# Fitting a Nanobody to the Helices of a MarR Regulator

A helical protein surface poses a mixed chemical problem. Its nonpolar patches lie beside long, charged side chains, and most of its backbone hydrogen bonds are already satisfied, leaving polar groups free mainly at helix ends and in loops. A binder must displace water without stranding the polar atoms it covers.

The target here is a MarR family transcriptional regulator, and the binder is a 119-residue nanobody. All structures and binding outcomes described are computed predictions, and none comes from an assay.

Target sequence: MTKIGDSVVSEEDVLRVLKATGGPITASQIAEFLGASKNEVSKILKKLKERDLITSPNRCYYSFREVGEGND

Starting nanobody: QVQLVESGGGLVQAGGSLRLSCAASGSISSVVAEGWYRQAPGKQRELVATINEAGRTIYADSVKGRFTISRDNAKNTVYLQMNSLKPEDTAVYYCRHVQAVGSDLAAYWGQGTQVTVSS

Predicted complex (target, then binder):
Amino acid sequence: MTKIGDSVVSEEDVLRVLKATGGPITASQIAEFLGASKNEVSKILKKLKERDLITSPNRCYYSFREVGEGND
Amino acid sequence: QVQLVESGGGLVQAGGSLRLSCAASGSISSVVAEGWYRQAPGKQRELVATINEAGRTIYADSVKGRFTISRDNAKNTVYLQMNSLKPEDTAVYYCRHVQAVGSDLAAYWGQGTQVTVSS
């Protein structure tokens, strides 16, 4: 029986996907893009949203909170 | 310092096809993600399709099965094949290029190309 390799997803991985895609995208889409577990991604998104590092402009959609570099 | 040039837009009848190209030039480094976004009048910009360095993709539900994103690494060009076009696909299409800069990411946008689908 072939075992799928264990993939540990981090907060940095999820943030990187949101920055890379520019959002808004779903937890399922983030997981697909990373090749990772949707459940783990969802837990991370909750933490990132609580820390105000991402926004949820629509139900189940997430986006990186854009901060203009060099702007106020 | 990356410039993106979109091409391939235009006017097409419903049911038709278009192929968009986005050629990147300048200081190209480790590409992380490239994609296509669109914005119709009075609407917010939305993701259409994106592809990462591993070849994994995301498509908007509204275009799945009709649009295909691909990348030619040798030409630093990303393509969007749009088949079975519908009037609702009418929008300005923008390409986005994201590359690594140290531990951070740099994102670049094209100026957009108009796609108009008539009934």
């Amino acid at each position: 029986m072939t075992k799928i390799g264990d993939s540990v997803v981090s907060e940095e991985d999820v943030l990187r996907v949101l920055k890379a895609t520019g959002g808004p995208i779903t937890a399922s889409q983030i997981a697909e893009f990373l090749g990772a577990s949707k459940n783990e991604v969802s837990k991370i998104l909750k933490k990132l949203k609580e820390r105000d590092l991402i926004t949820s402009p629509n139900r189940c959609y997430y986006s990186f909170r854009e901060v203009g570099e060099g702007n106020d | 310092q990356v410039q993106l040039v979109e091409s391939g837009g235009g006017l097409v009848q419903a049911g038709g096809s278009l192929r968009l190209s986005c050629a990147a030039s300048g200081s190209i480094s480790s590409v992380v993600a490239e994609g296509w976004y669109r914005q119709a009048p009075g609407k917010q910009r939305e993701l259409v399709a994106t592809i990462n360095e591993a070849g994994r993709t995301i498509y908007a539900d509204s275009v799945k099965g009709r649009f295909t994103i691909s990348r030619d690494n040798a030409k630093n060009t990303v393509y969007l094949q749009m088949n079975s076009l519908k009037p609702e696909d009418t929008a300005v299409y923008y390409c986005r290029h994201v590359q690594a800069v140290g531990s951070d990411l740099a994102a670049y946008w094209g100026q957009g190309t108009q796609v108009t689908v008539s009934s």

Residues are numbered sequentially along each chain, without an antibody numbering scheme. Each mutant is made from, and compared with, the baseline, meaning the best design so far.

## The surface facing target A20 and F33

The edit T50→G removes a CDR2 side chain that rests against the target's F33. The mutant is predicted to bind better and becomes the baseline. Glycine scarcely reaches the ring, so the gain may come from relieving crowding or removing a poorly satisfied hydroxyl.

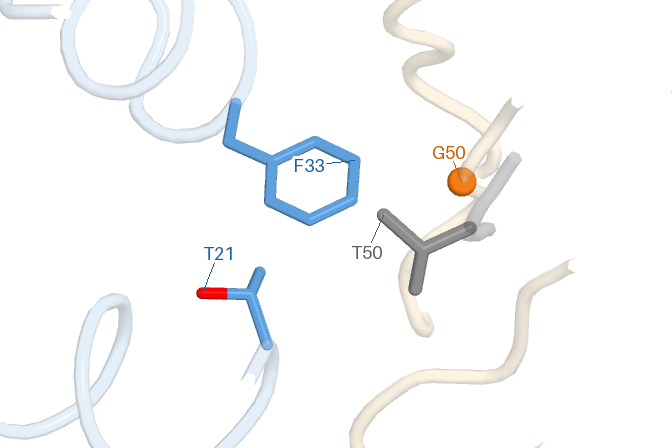
T50→G is shown near target T21 and F33, with the old side chain in gray, the new in orange and target residues in blue. Here and below, any dashes link polar atoms that lie close in one sampled model; the text goes by what most predictions agree on, which may be fewer bonds.

In CDR3, L105→N replaces a leucine lying against target K19 and A20. This is expected to reduce affinity sharply, and no reliable complex is modelled. Asparagine is similar in size but polar, probably a poor match for alanine's methyl group and lysine's hydrocarbon stem.

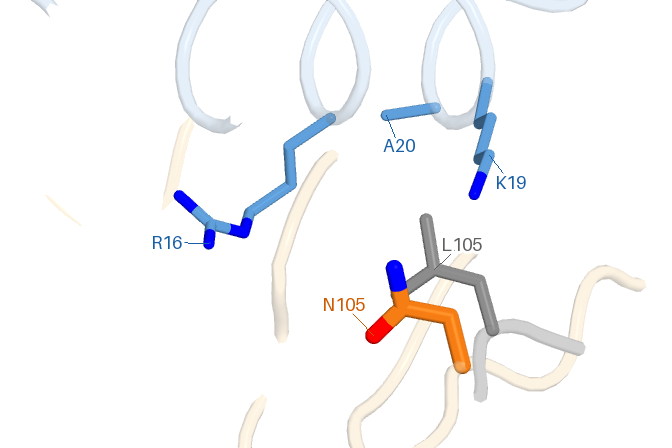
L105→N is shown with target R16, K19 and A20.

The pair V32→L/L105→K enlarges a CDR1 valine touching target R16 and puts a charge on the side chain that meets K19 and A20. The mutant is far inferior by the score, and its placement is uncertain. Lysine could be repelled by the target's R16 and K19, although the two edits cannot be judged separately.

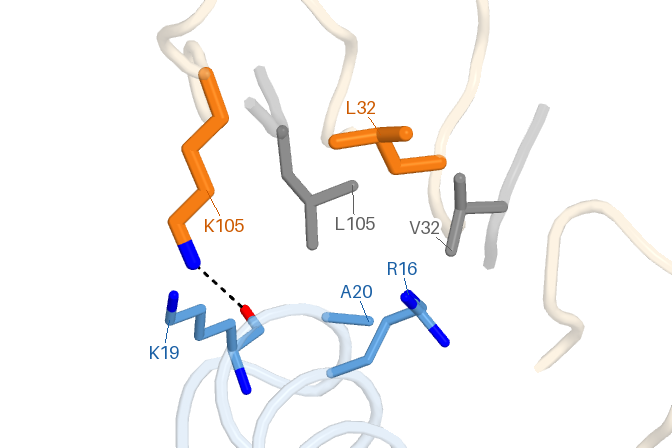
V32→L/L105→K is shown with target R16, K19 and A20.

A33→M lengthens a CDR1 residue that only grazes target A20. The edit is expected to enhance affinity and is carried forward. Methionine now contacts target A20, T21 and F33, while the binder's L47 loses touch with target I25. The flexible, nonpolar chain plausibly fills space between the two helices.

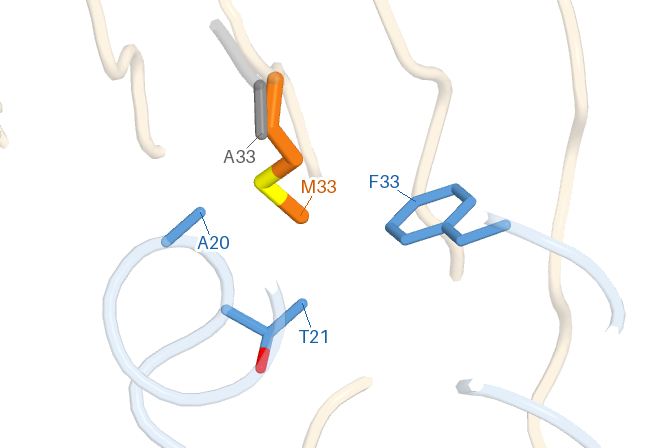
A33→M is shown with target A20, T21 and F33.

## CDR3 and the helix end

The binder's R96 hydrogen-bonds to the backbone of target K19 and A20, near the end of a helix. With R96→Y, the nanobody is predicted to bind far worse and has no dependable pose. Helix ends expose carbonyl oxygens that suit arginine's positive charge and multiple donors, which a tyrosine hydroxyl is unlikely to replace.

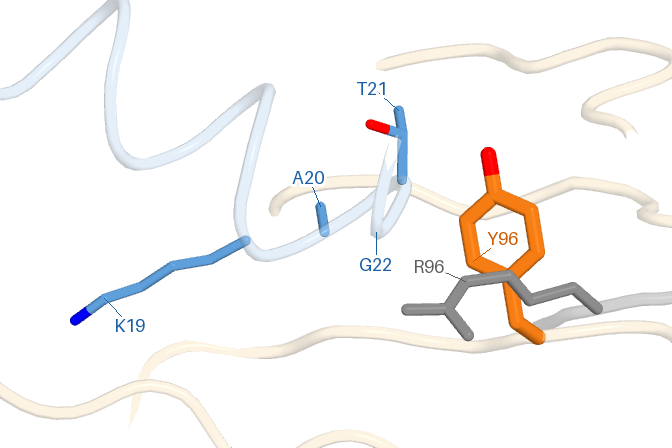
R96→Y is shown with target K19, A20, T21 and G22.

R96→V puts a short, branched hydrocarbon in place of the same backbone-binding arginine. A large loss of affinity is expected, and the complex cannot be modelled with confidence. Valine's side chain has no donor to offer those carbonyls.

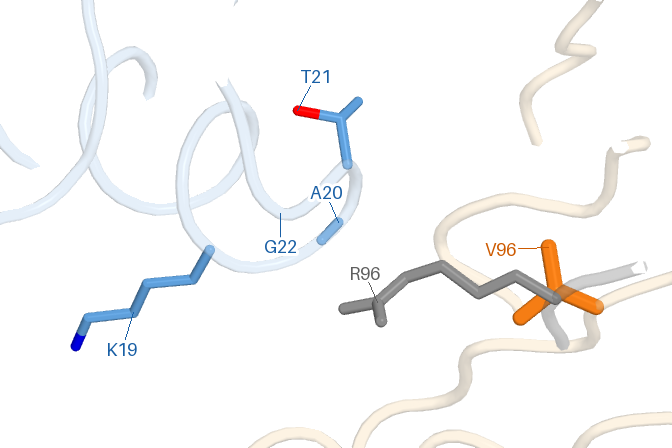
R96→V is shown with target K19, A20, T21 and G22.

Nearby, the binder's V98 sits against target A20. The V98→Q mutant is much inferior by the score, with no clear binding arrangement. A longer, polar side chain probably fits badly over the small alanine.

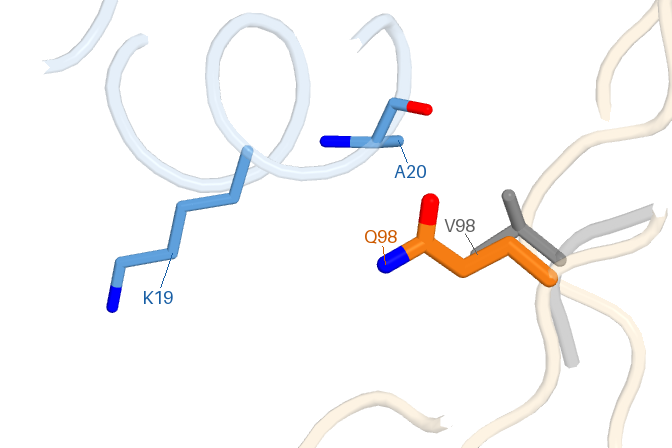
V98→Q is shown with target K19 and A20.

R96→Q/L105→E alters both the arginine bonded to the target's K19 and A20 backbone and the leucine touching R16, K19 and A20. Binding is predicted to be far worse, and no trustworthy pose emerges. Glutamate could in principle pair with the target's basic residues, but any such benefit fails to offset the combined change.

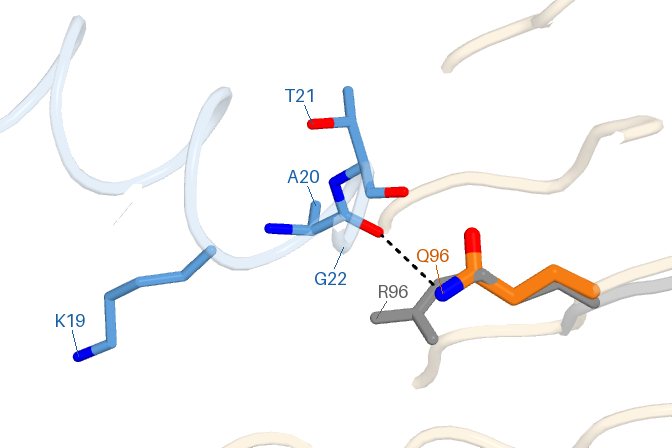
R96→Q is shown with target K19, A20, T21 and G22.

## CDR2 along the helix bearing target F33

The binder's N52 both touches target F33 and hydrogen-bonds to its backbone. N52→H is expected to reduce affinity greatly. Histidine keeps the contact but loses the hydrogen bond, suggesting that the position of asparagine's amide matters more than simple proximity.

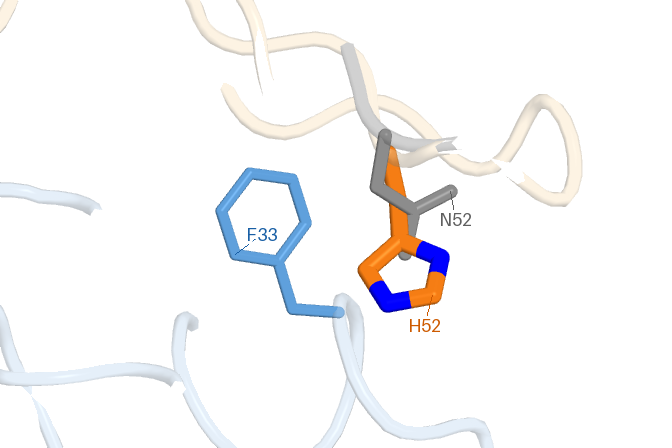
N52→H is shown with target F33.

I58→T shortens a binder side chain lying across target Q29 and F33 and gives it a hydroxyl. The mutant is predicted to bind worse. Threonine keeps both contacts and adds a hydrogen bond to target E32, which also forms a salt bridge with binder K64, but binder M33 loses contact with target A20. Exposed polar bonds compete with water and may not repay the lost nonpolar packing.

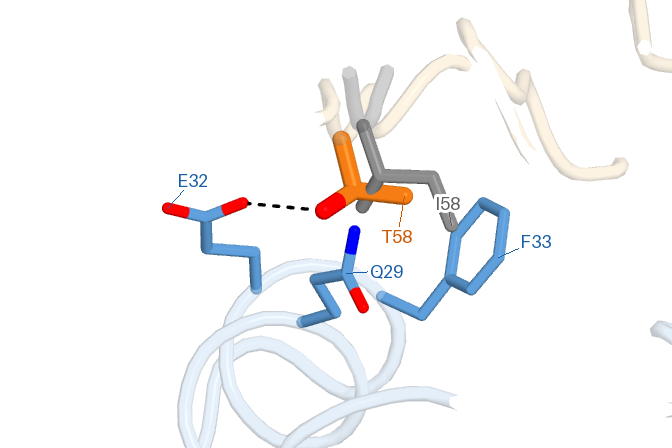
I58→T is shown with target Q29, E32 and F33.

N52→W exchanges the amide bonded to the target's F33 backbone for a large indole. By the score, this mutant is far inferior. No convincing pose is found, probably because the ring cannot occupy the space and preserve the bond.

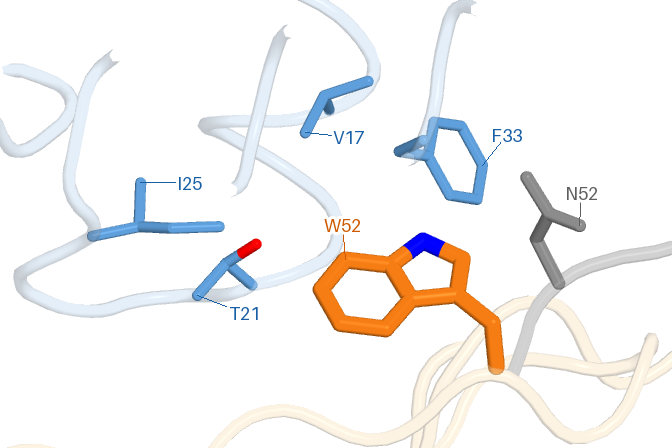
N52→W is shown with target V17, T21, I25 and F33.

R56→Q/I58→M changes an arginine touching target F33 and G35 together with the isoleucine on Q29 and F33. A steep fall in affinity is expected, and the binding geometry is unresolved. Loss of arginine's charge and reach, or of isoleucine's branched shape, could be responsible.

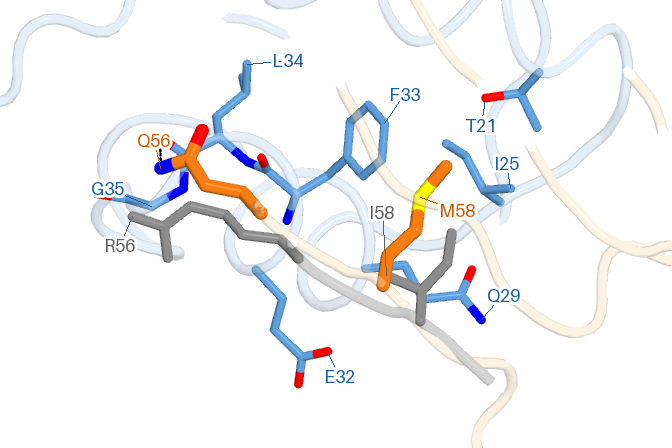
R56→Q/I58→M is shown with target residues including Q29, E32, F33 and G35.

N52→F places a purely nonpolar ring where asparagine meets target F33 and its backbone. The mutant is predicted to bind much worse and lacks a credible pose. All three rings tried here are bulkier than asparagine, so crowding and loss of the hydrogen bond both remain possible causes.

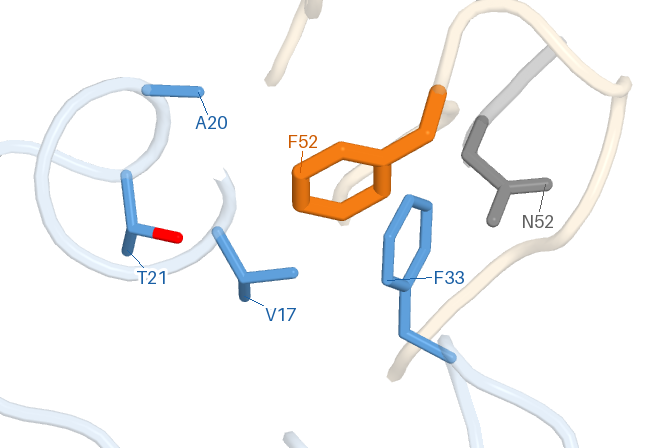
N52→F is shown with target V17, A20, T21 and F33.

T57→M/Y59→F edits a threonine that just brushes target E32 and F33, and a tyrosine that forms a backbone hydrogen bond with target Q29. The mutant is superior by the score and becomes the baseline. Methionine remains peripheral and phenylalanine keeps the bond, so the contacts do not explain the gain, and neither edit can be credited alone.

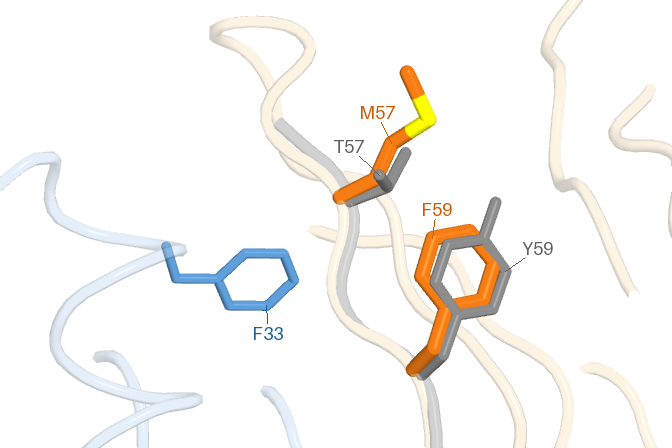
T57→M/Y59→F is shown with target F33.

## The neighborhood of target A20

L105→Y brings an aromatic ring to the binder position touching target R16, K19 and A20. It is expected to reduce affinity, though less severely than the earlier mutants involving this leucine. Tyrosine retains K19 and A20 but loses R16. Its ring may preserve some nonpolar contact while fitting less well.

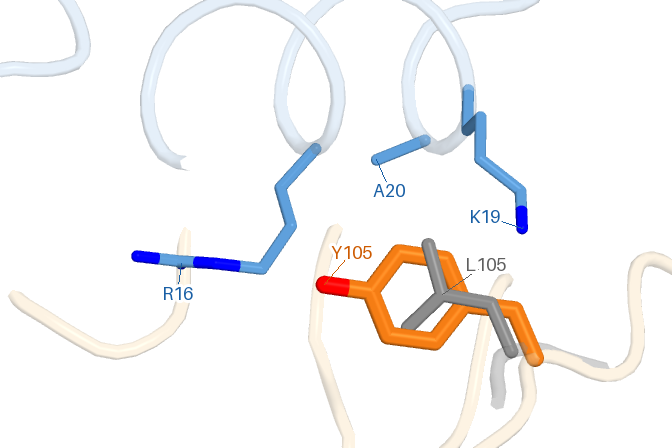
L105→Y is shown with target R16, K19 and A20.

R96→N substitutes a short amide for the arginine that reaches the target's K19 and A20 backbone. The mutant is predicted to bind far worse, with no settled position on the target. Asparagine can donate hydrogen bonds, so length or positive charge also appears necessary.

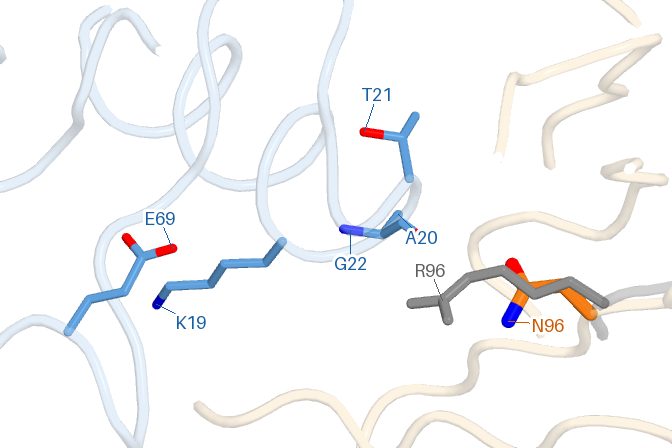
R96→N is shown with target K19, A20, T21, G22 and E69.

M33→A/G50→T restores two starting residues, replacing the methionine on target A20, T21 and F33 and the glycine that hardly touches F33. The result is far inferior by the score. Both restored residues contact target F33, but binder position 33 no longer reaches A20 or T21. The loss agrees with the earlier gains from methionine and glycine individually.

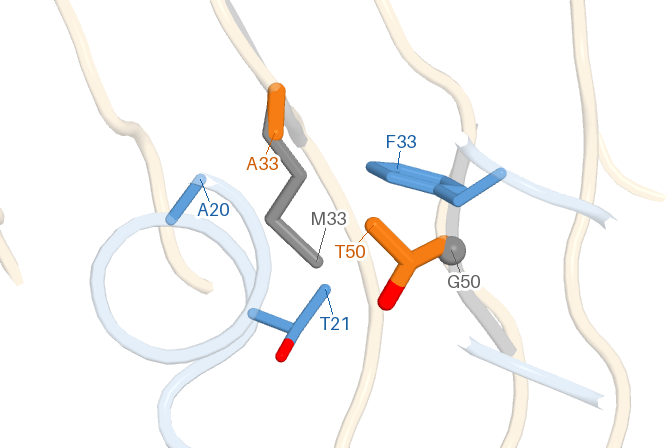
M33→A/G50→T is shown with target A20, T21 and F33.

M33→A/F59→Y removes the same methionine from target A20, T21 and F33 and returns a hydroxyl to the residue bonded to Q29. Predicted binding is worse. Tyrosine keeps the backbone hydrogen bond, whereas alanine only skims A20. Lost packing is a likely cause, though a contribution from position 59 cannot be excluded.

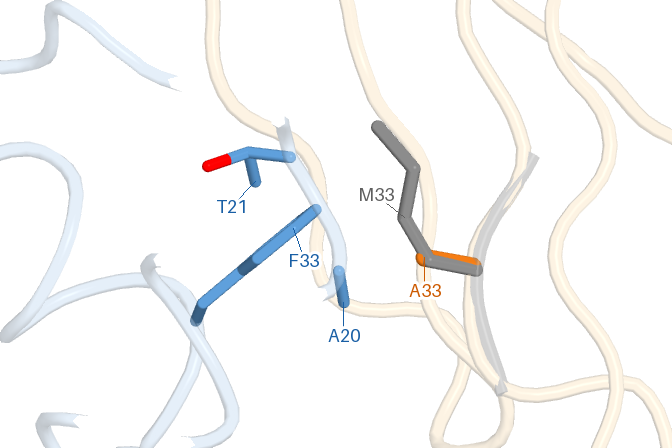
M33→A is shown with target A20, T21 and F33.

## What the site asks of a binder

The best design carries A33→M/T50→G/T57→M/Y59→F. It is predicted to bind far better than the starting nanobody, although its interface is modelled with only moderate confidence.

Best design: QVQLVESGGGLVQAGGSLRLSCAASGSISSVVMEGWYRQAPGKQRELVAGINEAGRMIFADSVKGRFTISRDNAKNTVYLQMNSLKPEDTAVYYCRHVQAVGSDLAAYWGQGTQVTVSS

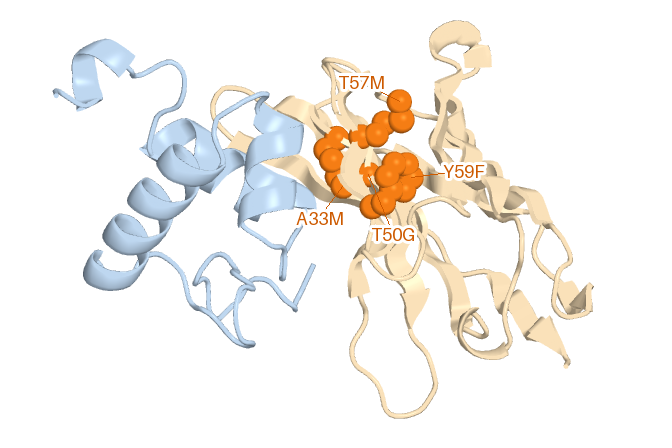
The whole complex is shown with the target in pale blue, the binder in pale orange and side chains that differ from the start as orange spheres.

The predictions favor nonpolar cover over target A20 and F33, flanked by hydrogen bonds to the target's backbone. On the binder, the cover calls for a long, flexible methionine at 33, glycine at 50, and branched hydrocarbons at I58, V98 and L105. Methionine at 57 and phenylalanine at 59 are favored as a pair, for unclear reasons.

The favored polar anchors are the long, cationic R96, bonded to the backbone of target K19 and A20, and the compact N52, bonded to that of F33. In the best model, binder R56 also forms a salt bridge with target E32, while framework Y37 bonds to the target's T21 backbone and L47 touches I25, though none of these is tested alone.

The predictions argue against replacing R96, putting rings at 52, or adding polarity at 58, 98 or 105. On this surface, they favor preserving the backbone bonds and close nonpolar fit over adding exposed polar contacts.